A methionine at the end of a helix sits in the middle of the site that this nanobody is modelled to cover on cyclic di-GMP phosphodiesterase. Around it lie a second methionine, two histidines and a rim of charged residues.

Target sequence: MSNNSGNVRTLLLVDDDQDDQEFFKLALAEIKEPVCCITADNGQEALDQLAMHMYYPDLIFLDMNMPLMNGFKFLERIKDIDHLKHIPVIVYSTSNEPGEISNAKSMGAIDYITKPTKLADLCKLLISVLDKRMKP

Starting nanobody: QLQLVESGGGLVQAGGSLRLSCTASGRTVQMGWFRQGPGKEREFVALISVEDGSTYYADSVKGRFTISRDNAKNTLYLQMNSLKSEDTAVYYCAALLLSSSYQSGTIYWGKGTRVTVSS

Modelled complex:
């Protein structure tokens, strides 16, 4: 445990796209926040890891379009697991359709973010999210 | 490296009890039980933290199942009471070994032990 880094926080990114995972990690490295980023390639893997790890991510970023377990199924499953159901989940998607936003929130997501395509935009977004959400 | 050997499964009547055990051959940080019923996806059952002994349960087994560990024997237990037909499943021991980097972990799975609850 690193008490010297102050408030070390843990993020989980659930996304099957390796390029999107690397882009997200690059943005985190650029903003130099004391954040540990864990990635999972699919929803079942993420659920198993969450159930077994005994750390609680402060925040989950969840891609909705995953081939093995889509994001809606992930949201449904995590809410049935007692020690995981209170972890805040942000949907992180390429779509900005109002119907998808409304549906994600009705399933328990606390926010819906359209994936930025530029590194600078993702950095600004991550700074804003971390400031807003890392203080429950 | 890390090997997990489950035992204790079998046929039991509804309302009965079984005790599953799982012996680990190496160092773990978390140990738990999952199950997979006929035609269903694998689901979480219970977890015990090796470090501080905290326990966690799925809602469907809370109050009926008890997870525990014997540190001297490096053995995980699941006491299952008040069994129901819906508890019929292959039960898997799971253990987590974290790398020093903490950015990746490996979940090791046992071969499973079958529990059949007859009505």
């Amino acid at each position: 445990m690193s008490n010297n880094s102050g408030n070390v926080r843990t993020l989980l990114l659930v996304d099957d796209d390796q390029d999107d995972q690397e882009f997200f990690k690059l943005a985190l490295a650029e903003i130099k926040e004391p954040v540990c980023c864990i990635t999972a390639d699919n929803g079942q893997e993420a659920l198993d890891q969450l159930a077994m790890h005994m750390y609680y991510p402060d925040l989950i970023f969840l891609d909705m379009n995953m081939p093995l377990m889509n994001g809606f199924k992930f949201l449904e499953r995590i809410k049935d697991i007692d020690h995981l159901k209170h972890i805040p989940v942000i949907v992180y998607s390429t779509s900005n359709e109002p119907g998808e936003i409304s549906n994600a929130k009705s399933m328990g997501a606390i926010d819906y973010i359209t994936k930025p395509t530029k590194l600078a935009d993702l950095c600004k977004l991550l700074i804003s999210v971390l400031d807003k959400r890392m203080k429950p | 490296q890390l090997q997990l050997v489950e035992s204790g499964g079998g046929l039991v009547q509804a309302g009965g009890s079984l005790r599953l055990s799982c012996t680990a051959s190496g160092r773990t940080v978390q140990m738990g039980w999952f199950r997979q019923g006929p035609g269903k996806e694998r689901e979480f059952v219970a977890l015990i933290s090796v470090e501080d002994g905290s326990t966690y349960y799925a809602d469907s087994v809370k109050g009926r199942f008890t997870i525990s560990r014997d540190n001297a024997k490096n053995t995980l237990y699941l006491q299952m009471n008040s069994l129901k037909s819906e508890d019929t499943a292959v039960y898997y021991c799971a253990a987590l070994l974290l790398s020093s980097s903490y950015q990746s972990g490996t979940i090791y799975w046992g071969k499973g032990t079958r529990v059949t609850v007859s009505s």

All structures and changes in binding here come from computation, not experiment. Residues are numbered sequentially along each chain, without an antibody numbering scheme. Each round makes substitutions in the binder and compares the variant with the template, the best design so far, which is replaced only by a better one.

Problem: Categorise methionine in place of Gln30, with threonine in place of Ala95: affinity-enhancing, affinity-reducing or affinity-neutral?

Solution: Strongly affinity-reducing, by prediction. Gln30, in the first binding loop (CDR1), rests against the target's Met52 and Met54, while Ala95, at the base of CDR3, grazes Met52. The variant cannot be placed reliably on the target, and either substitution could be responsible.

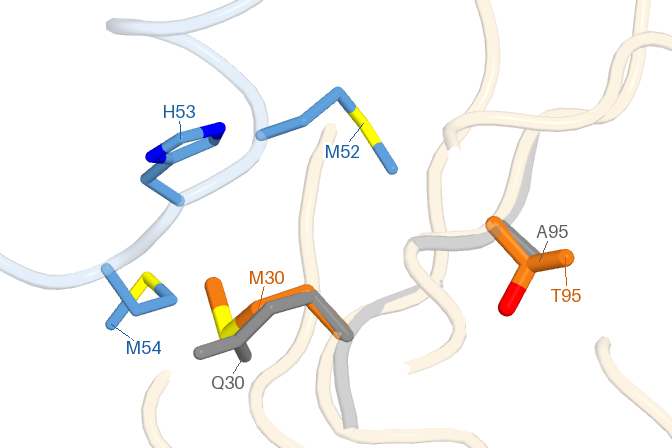
Methionine in place of Gln30 and threonine in place of Ala95, overlaid on the template's pose, with old side chains gray, new ones orange and target Met52, His53 and Met54 blue. Each close-up shows one of several predicted models, with close polar atoms joined by dashes; the text follows the consensus of the predictions, so the two can differ.

Problem: Would leucine in place of Tyr56, with phenylalanine in place of Tyr102, be expected to raise or lower binding?

Solution: Lower it, most likely. The binder's Tyr56 lies against target Met54 and His83, and its Tyr102 against target Cys36 and Tyr55. One loses its ring and the other its hydroxyl, but no dependable pose shows which matters.

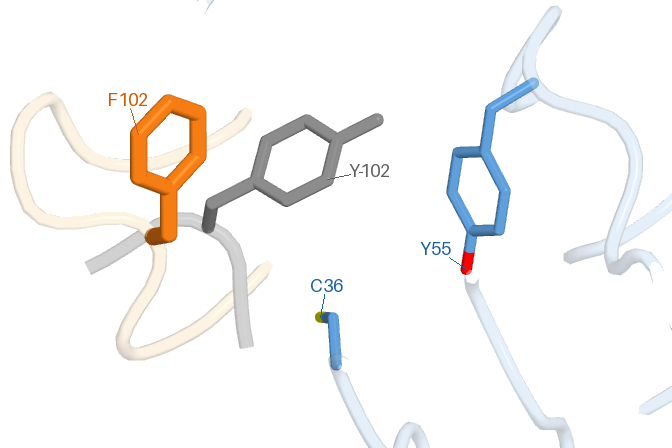
Phenylalanine in place of Tyr102, overlaid near target Cys36 and Tyr55.

Problem: With lysine in place of Gln30 and phenylalanine in place of Ser49, does the binder hold on as well as before?

Solution: No, its predicted hold is far weaker. Both original residues touch target Met54. A charge and a bulky ring may fit poorly around that methionine, though the new contacts are uncertain.

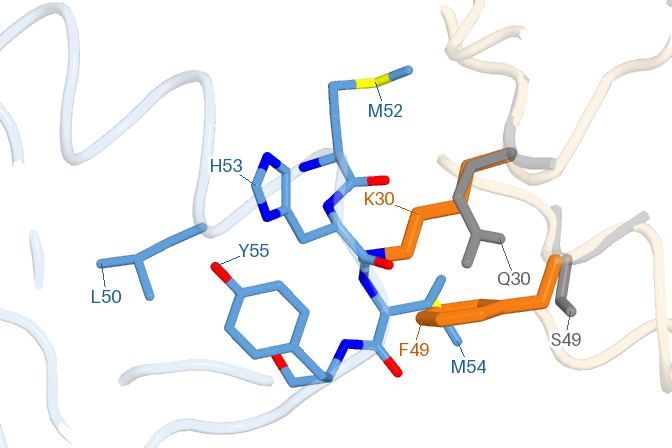
Lysine in place of Gln30 and phenylalanine in place of Ser49, overlaid near target Met52 and Met54.

Problem: Is tryptophan in place of Gln30 a gain or a loss for binding, in your view?

Solution: Seemingly a large loss, with no convincing complex predicted. This substitution comes alone, so position 30 itself is sensitive. The space beside target Met52 and Met54 may admit a slender glutamine but not a rigid double ring.

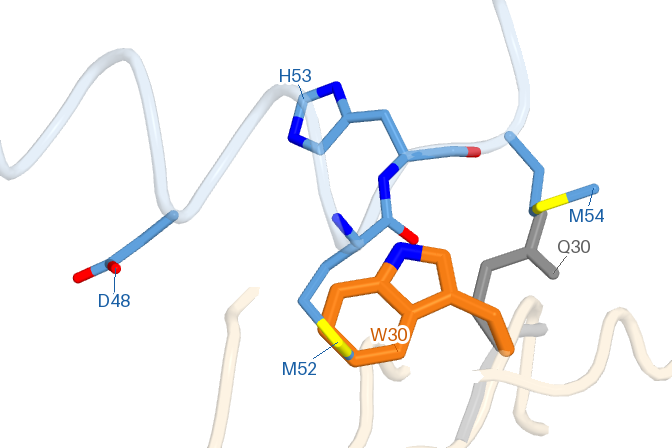
Tryptophan in place of Gln30, overlaid near target Met52, His53 and Met54.

Problem: Does leucine in place of Gln30, with asparagine in place of Tyr56, help or harm binding?

Solution: It harms predicted binding greatly, leaving the pose unresolved. Leucine lacks glutamine's ability to hydrogen-bond through its side chain, and asparagine offers target Met54 and His83 much less surface than a ring. Either could contribute.

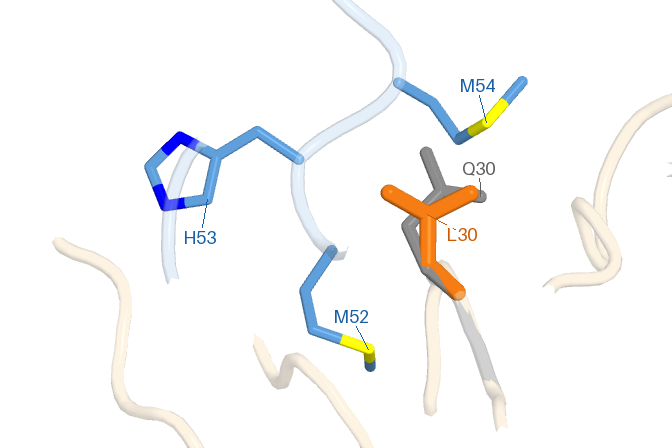
Leucine in place of Gln30, overlaid near target Met52, His53 and Met54.

Problem: What happens to binding when the binder carries tyrosine in place of Leu47?

Solution: Binding is predicted to deteriorate. Leu47, at the approach to CDR2, makes a hydrophobic contact with target Met52. Tyrosine may be too long for this spot, although no trustworthy pose confirms that.

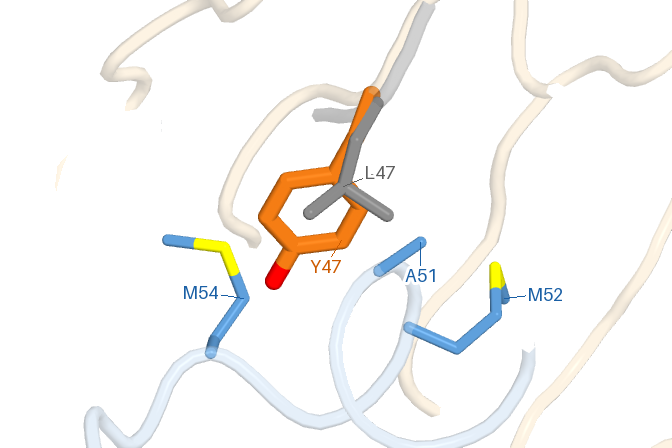
Tyrosine in place of Leu47, overlaid near target Ala51, Met52 and Met54.

Problem: Categorise aspartate in place of Gly32, with glutamate in place of Leu98: does it enhance affinity, reduce it or neither?

Solution: It sharply reduces computed affinity. Gly32 just brushes target Met52, while Leu98 in CDR3 has no consistent partner. Burying a charge beside the methionine could be costly, but the variant finds no settled position, and the glutamate may share the blame.

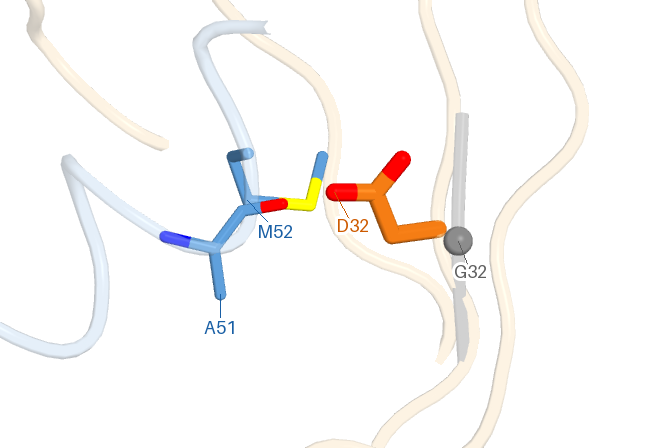
Aspartate in place of Gly32, overlaid near target Ala51 and Met52.

Problem: Would tyrosine in place of Leu47, now with methionine in place of Tyr56, raise or lower binding?

Solution: It is expected to lower it greatly. The pose is uncertain, but the drop exceeds that from Tyr47 alone, suggesting that a flexible methionine poorly replaces the ring against target Met54 and His83.

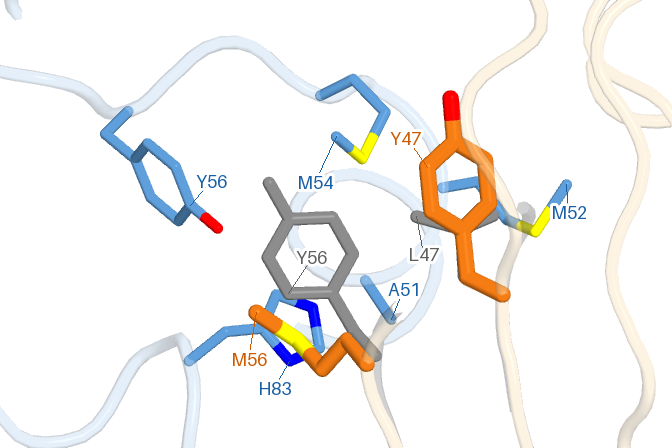
Tyrosine in place of Leu47 and methionine in place of Tyr56, overlaid near target Met52, Met54 and His83.

Problem: With serine in place of Gly105, does the binder still hold on as well?

Solution: Yes, and the prediction is that it holds even better. Gly105, in CDR3, makes no lasting contact, whereas serine lightly touches target Met54. So faint a contact explains little; serine may also steady the loop, being less flexible than glycine. This variant becomes the template.

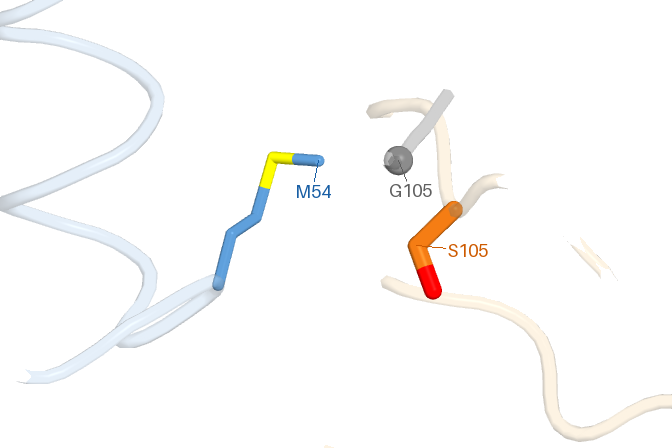
Serine in place of Gly105, beside target Met54.

Problem: Would you call phenylalanine in place of Gly32 a gain or a loss?

Solution: A large predicted loss. Glycine already skims target Met52 without any side chain, so a ring probably has nowhere to go. No credible arrangement of the two proteins emerges.

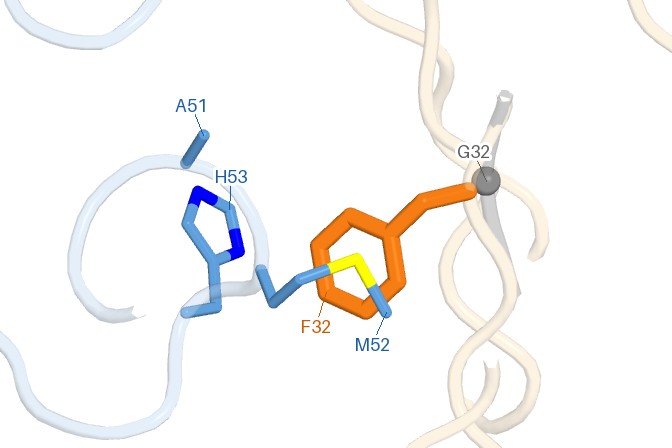
Phenylalanine in place of Gly32, overlaid near target Ala51, Met52 and His53.

Problem: Plainly, does isoleucine in place of Gly32, with aspartate in place of Ala95, help or harm?

Solution: It severely harms modelled binding. Both small residues border target Met52, and their replacements bring bulk and charge. The new contacts are unknown, but every variant that enlarges either position fares badly, which suggests crowding.

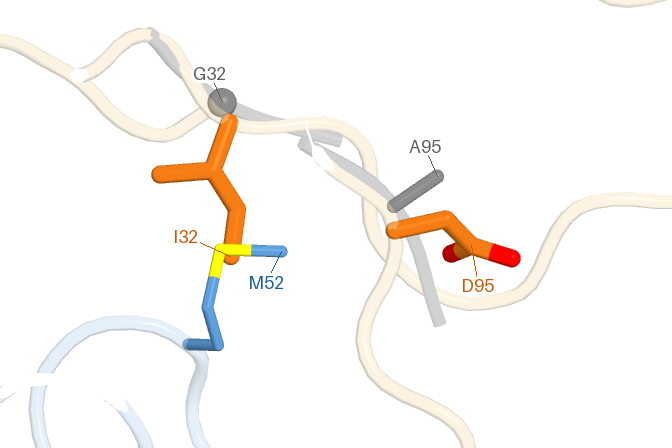
Isoleucine in place of Gly32 and aspartate in place of Ala95, overlaid near target Met52.

Problem: What happens to binding with glycine in place of Ser105 and proline in place of Ile107?

Solution: Computed binding deteriorates steeply. Ile107 spans target Asp48, Gln49, Met52 and Met54, while proline reaches only the methionines. Gly105 trades a light touch on Met54 for a backbone hydrogen bond to Gln49. Lost packing and the removal of the helpful serine probably both count.

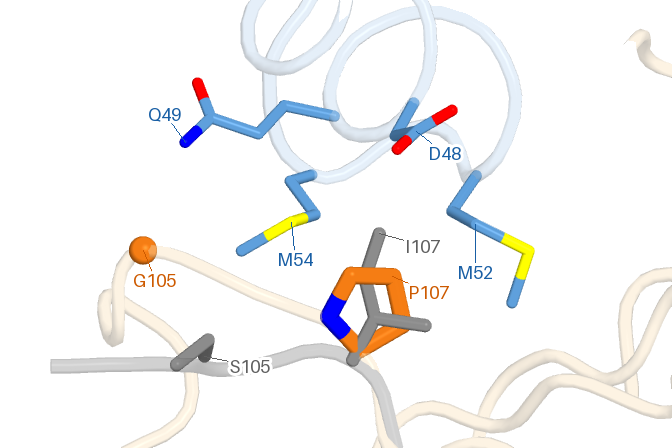
Proline in place of Ile107 and glycine in place of Ser105, with target Asp48, Gln49, Met52 and Met54.

Problem: Categorise isoleucine in place of Tyr56, with glycine in place of Ser105: enhancing, reducing or neutral?

Solution: Predicted to be strongly affinity-reducing. In this template the binder's Tyr56 leans on target His53 and His83. A short, branched isoleucine may fail to bridge them, and the earlier serine gain is undone too. The variant yields no reliable pose to check.

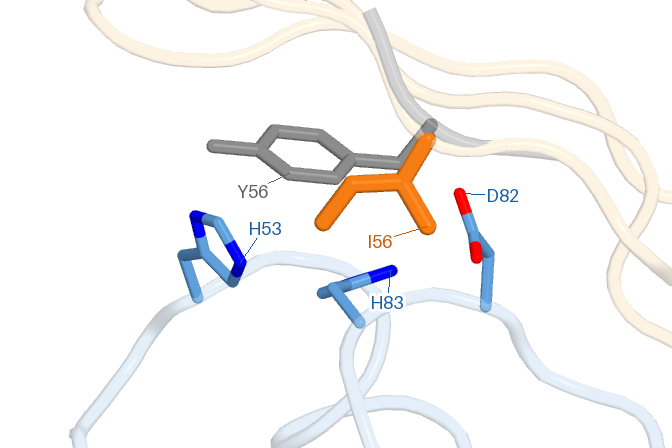
Isoleucine in place of Tyr56, overlaid near target His53, Asp82 and His83.

Problem: Would serine in place of Leu98, with arginine in place of Ser104, be expected to raise or lower binding?

Solution: Raise it, according to the prediction. Ser104 has no regular partner, but arginine forms a salt bridge with target Asp41. Position 98 makes no stable contact either way. Elsewhere, binder Gln30 and Tyr56 meet target Met54 as binder Leu96 leaves it, and binder Glu41 reaches target Met69. The salt bridge is the likeliest cause, though it is not tested alone. Both substitutions enter the template.

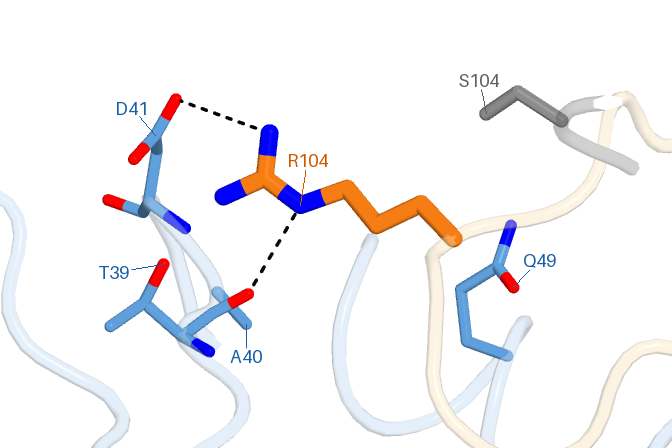
Arginine in place of Ser104, with the old binder overlaid on the new pose near target Thr39, Asp41 and Gln49.

Problem: Does the variant with proline in place of Gln30 hold on as well as before?

Solution: No, it is modelled to hold on less well. Glutamine lies against target Met54, whereas proline only grazes Met52. Neighbours shift as well: binder Tyr56 moves from target Met54 to His53, and binder Leu47 from His83 to His53. Proline's rigid backbone may alter how the loop sits.

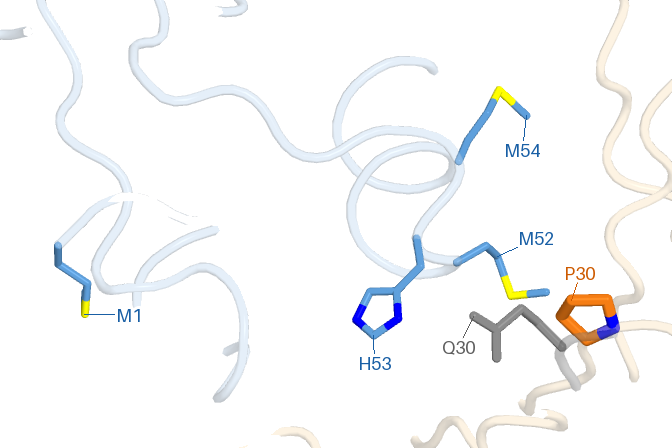
Proline in place of Gln30, with target Met52, His53 and Met54.

Problem: Is threonine in place of Ser49 a gain or a loss?

Solution: Seemingly neither; the prediction is a wash. Ser49 has no persistent contact in this template, and threonine reaches target Met54. However, binder Leu47 loses target His83 and binder Tyr102 loses target Tyr55, perhaps cancelling the benefit. The template keeps serine.

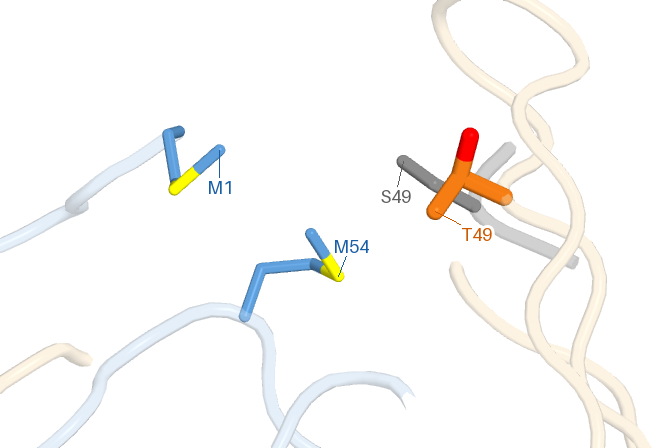
Threonine in place of Ser49, with target Met1 and Met54.

Problem: Does phenylalanine in place of Tyr56, with glycine in place of Ser101, help or harm binding?

Solution: It helps predicted binding. Phenylalanine keeps the ring against target Met54 and His83. Gly101, like serine, brushes target His53 and Tyr55, and adds a faint contact with Asn4. Meanwhile binder Tyr102 gains packing against target Leu12 and Gln49, and binder Gln30 hydrogen-bonds to the backbone of target Met52. Glycine may let CDR3 settle more closely. Both substitutions join the template.

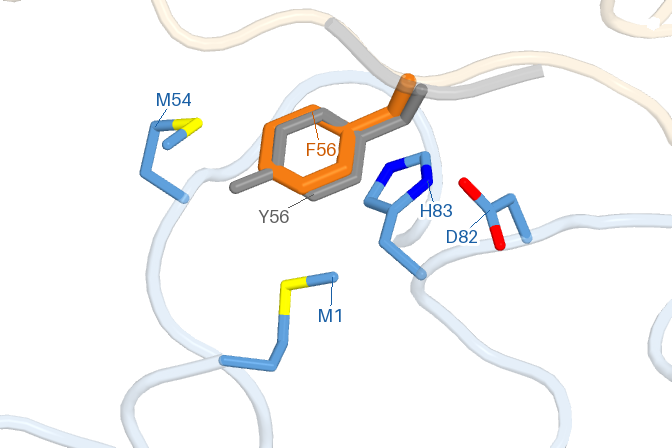
Phenylalanine in place of Tyr56, with target Met54, Asp82 and His83.

Problem: What happens to binding with tyrosine in place of Phe56?

Solution: Binding is expected to stay level. Either ring rests on target Met54 and His83, so the hydroxyl seems unimportant, which points to Gly101 as the source of the previous gain. The template keeps phenylalanine.

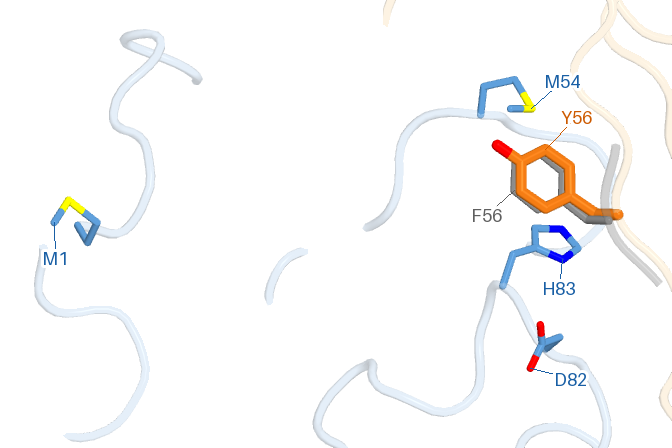
Tyrosine in place of Phe56, with target Met54, Asp82 and His83.

The best design of the series carries Phe56, Ser98, Gly101, Arg104 and Ser105. It is predicted to bind far better than the starting nanobody, through a confidently modelled interface.

Final nanobody: QLQLVESGGGLVQAGGSLRLSCTASGRTVQMGWFRQGPGKEREFVALISVEDGSTFYADSVKGRFTISRDNAKNTLYLQMNSLKSEDTAVYYCAALLSSSGYQRSTIYWGKGTRVTVSS

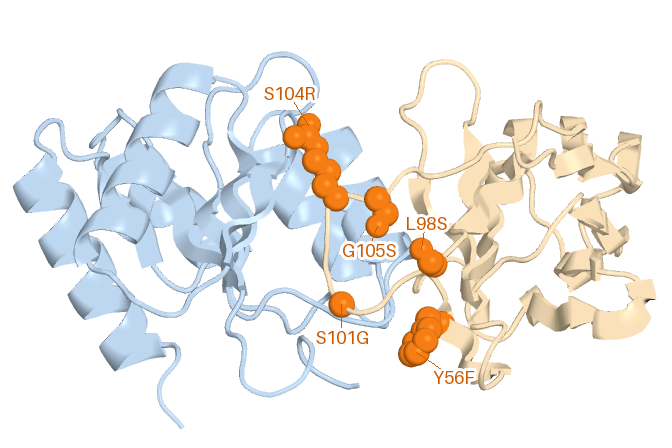
The whole final complex, with the target pale blue, the binder pale orange and the side chains that differ from the start as orange spheres.

The predictions favor a binder that fits snugly around the target's Met52 and Met54. Binder Phe34, Leu47, Ala94, Leu96 and Ile107 give Met52 a hydrophobic surround, while Gln30 bonds to its backbone and lies against Met54. Binder position 56 does best with an aromatic ring, phenylalanine or tyrosine, against target Met54 and His83, and position 49 accepts serine or threonine. In CDR3, the favored arrangement is glycine at 101, a Tyr102 nestled among target residues including Leu12, Ile38, Leu50 and Tyr55, and a Ser105 that hydrogen-bonds to target Gln49 and His53.

At the rim, the models favor complementary charges: binder Arg104 with target Asp41 and Glu45, binder Arg42 with target Asp48, binder Lys62 with target Asp82, and binder Glu41 and Glu43 with target Arg77. They argue against replacing Gln30, enlarging Gly32 or putting tyrosine at 47. On the weaker evidence of paired substitutions, they also discourage enlarging Ala95, a bulky ring at 49, proline at 107 and giving up the ring at 56.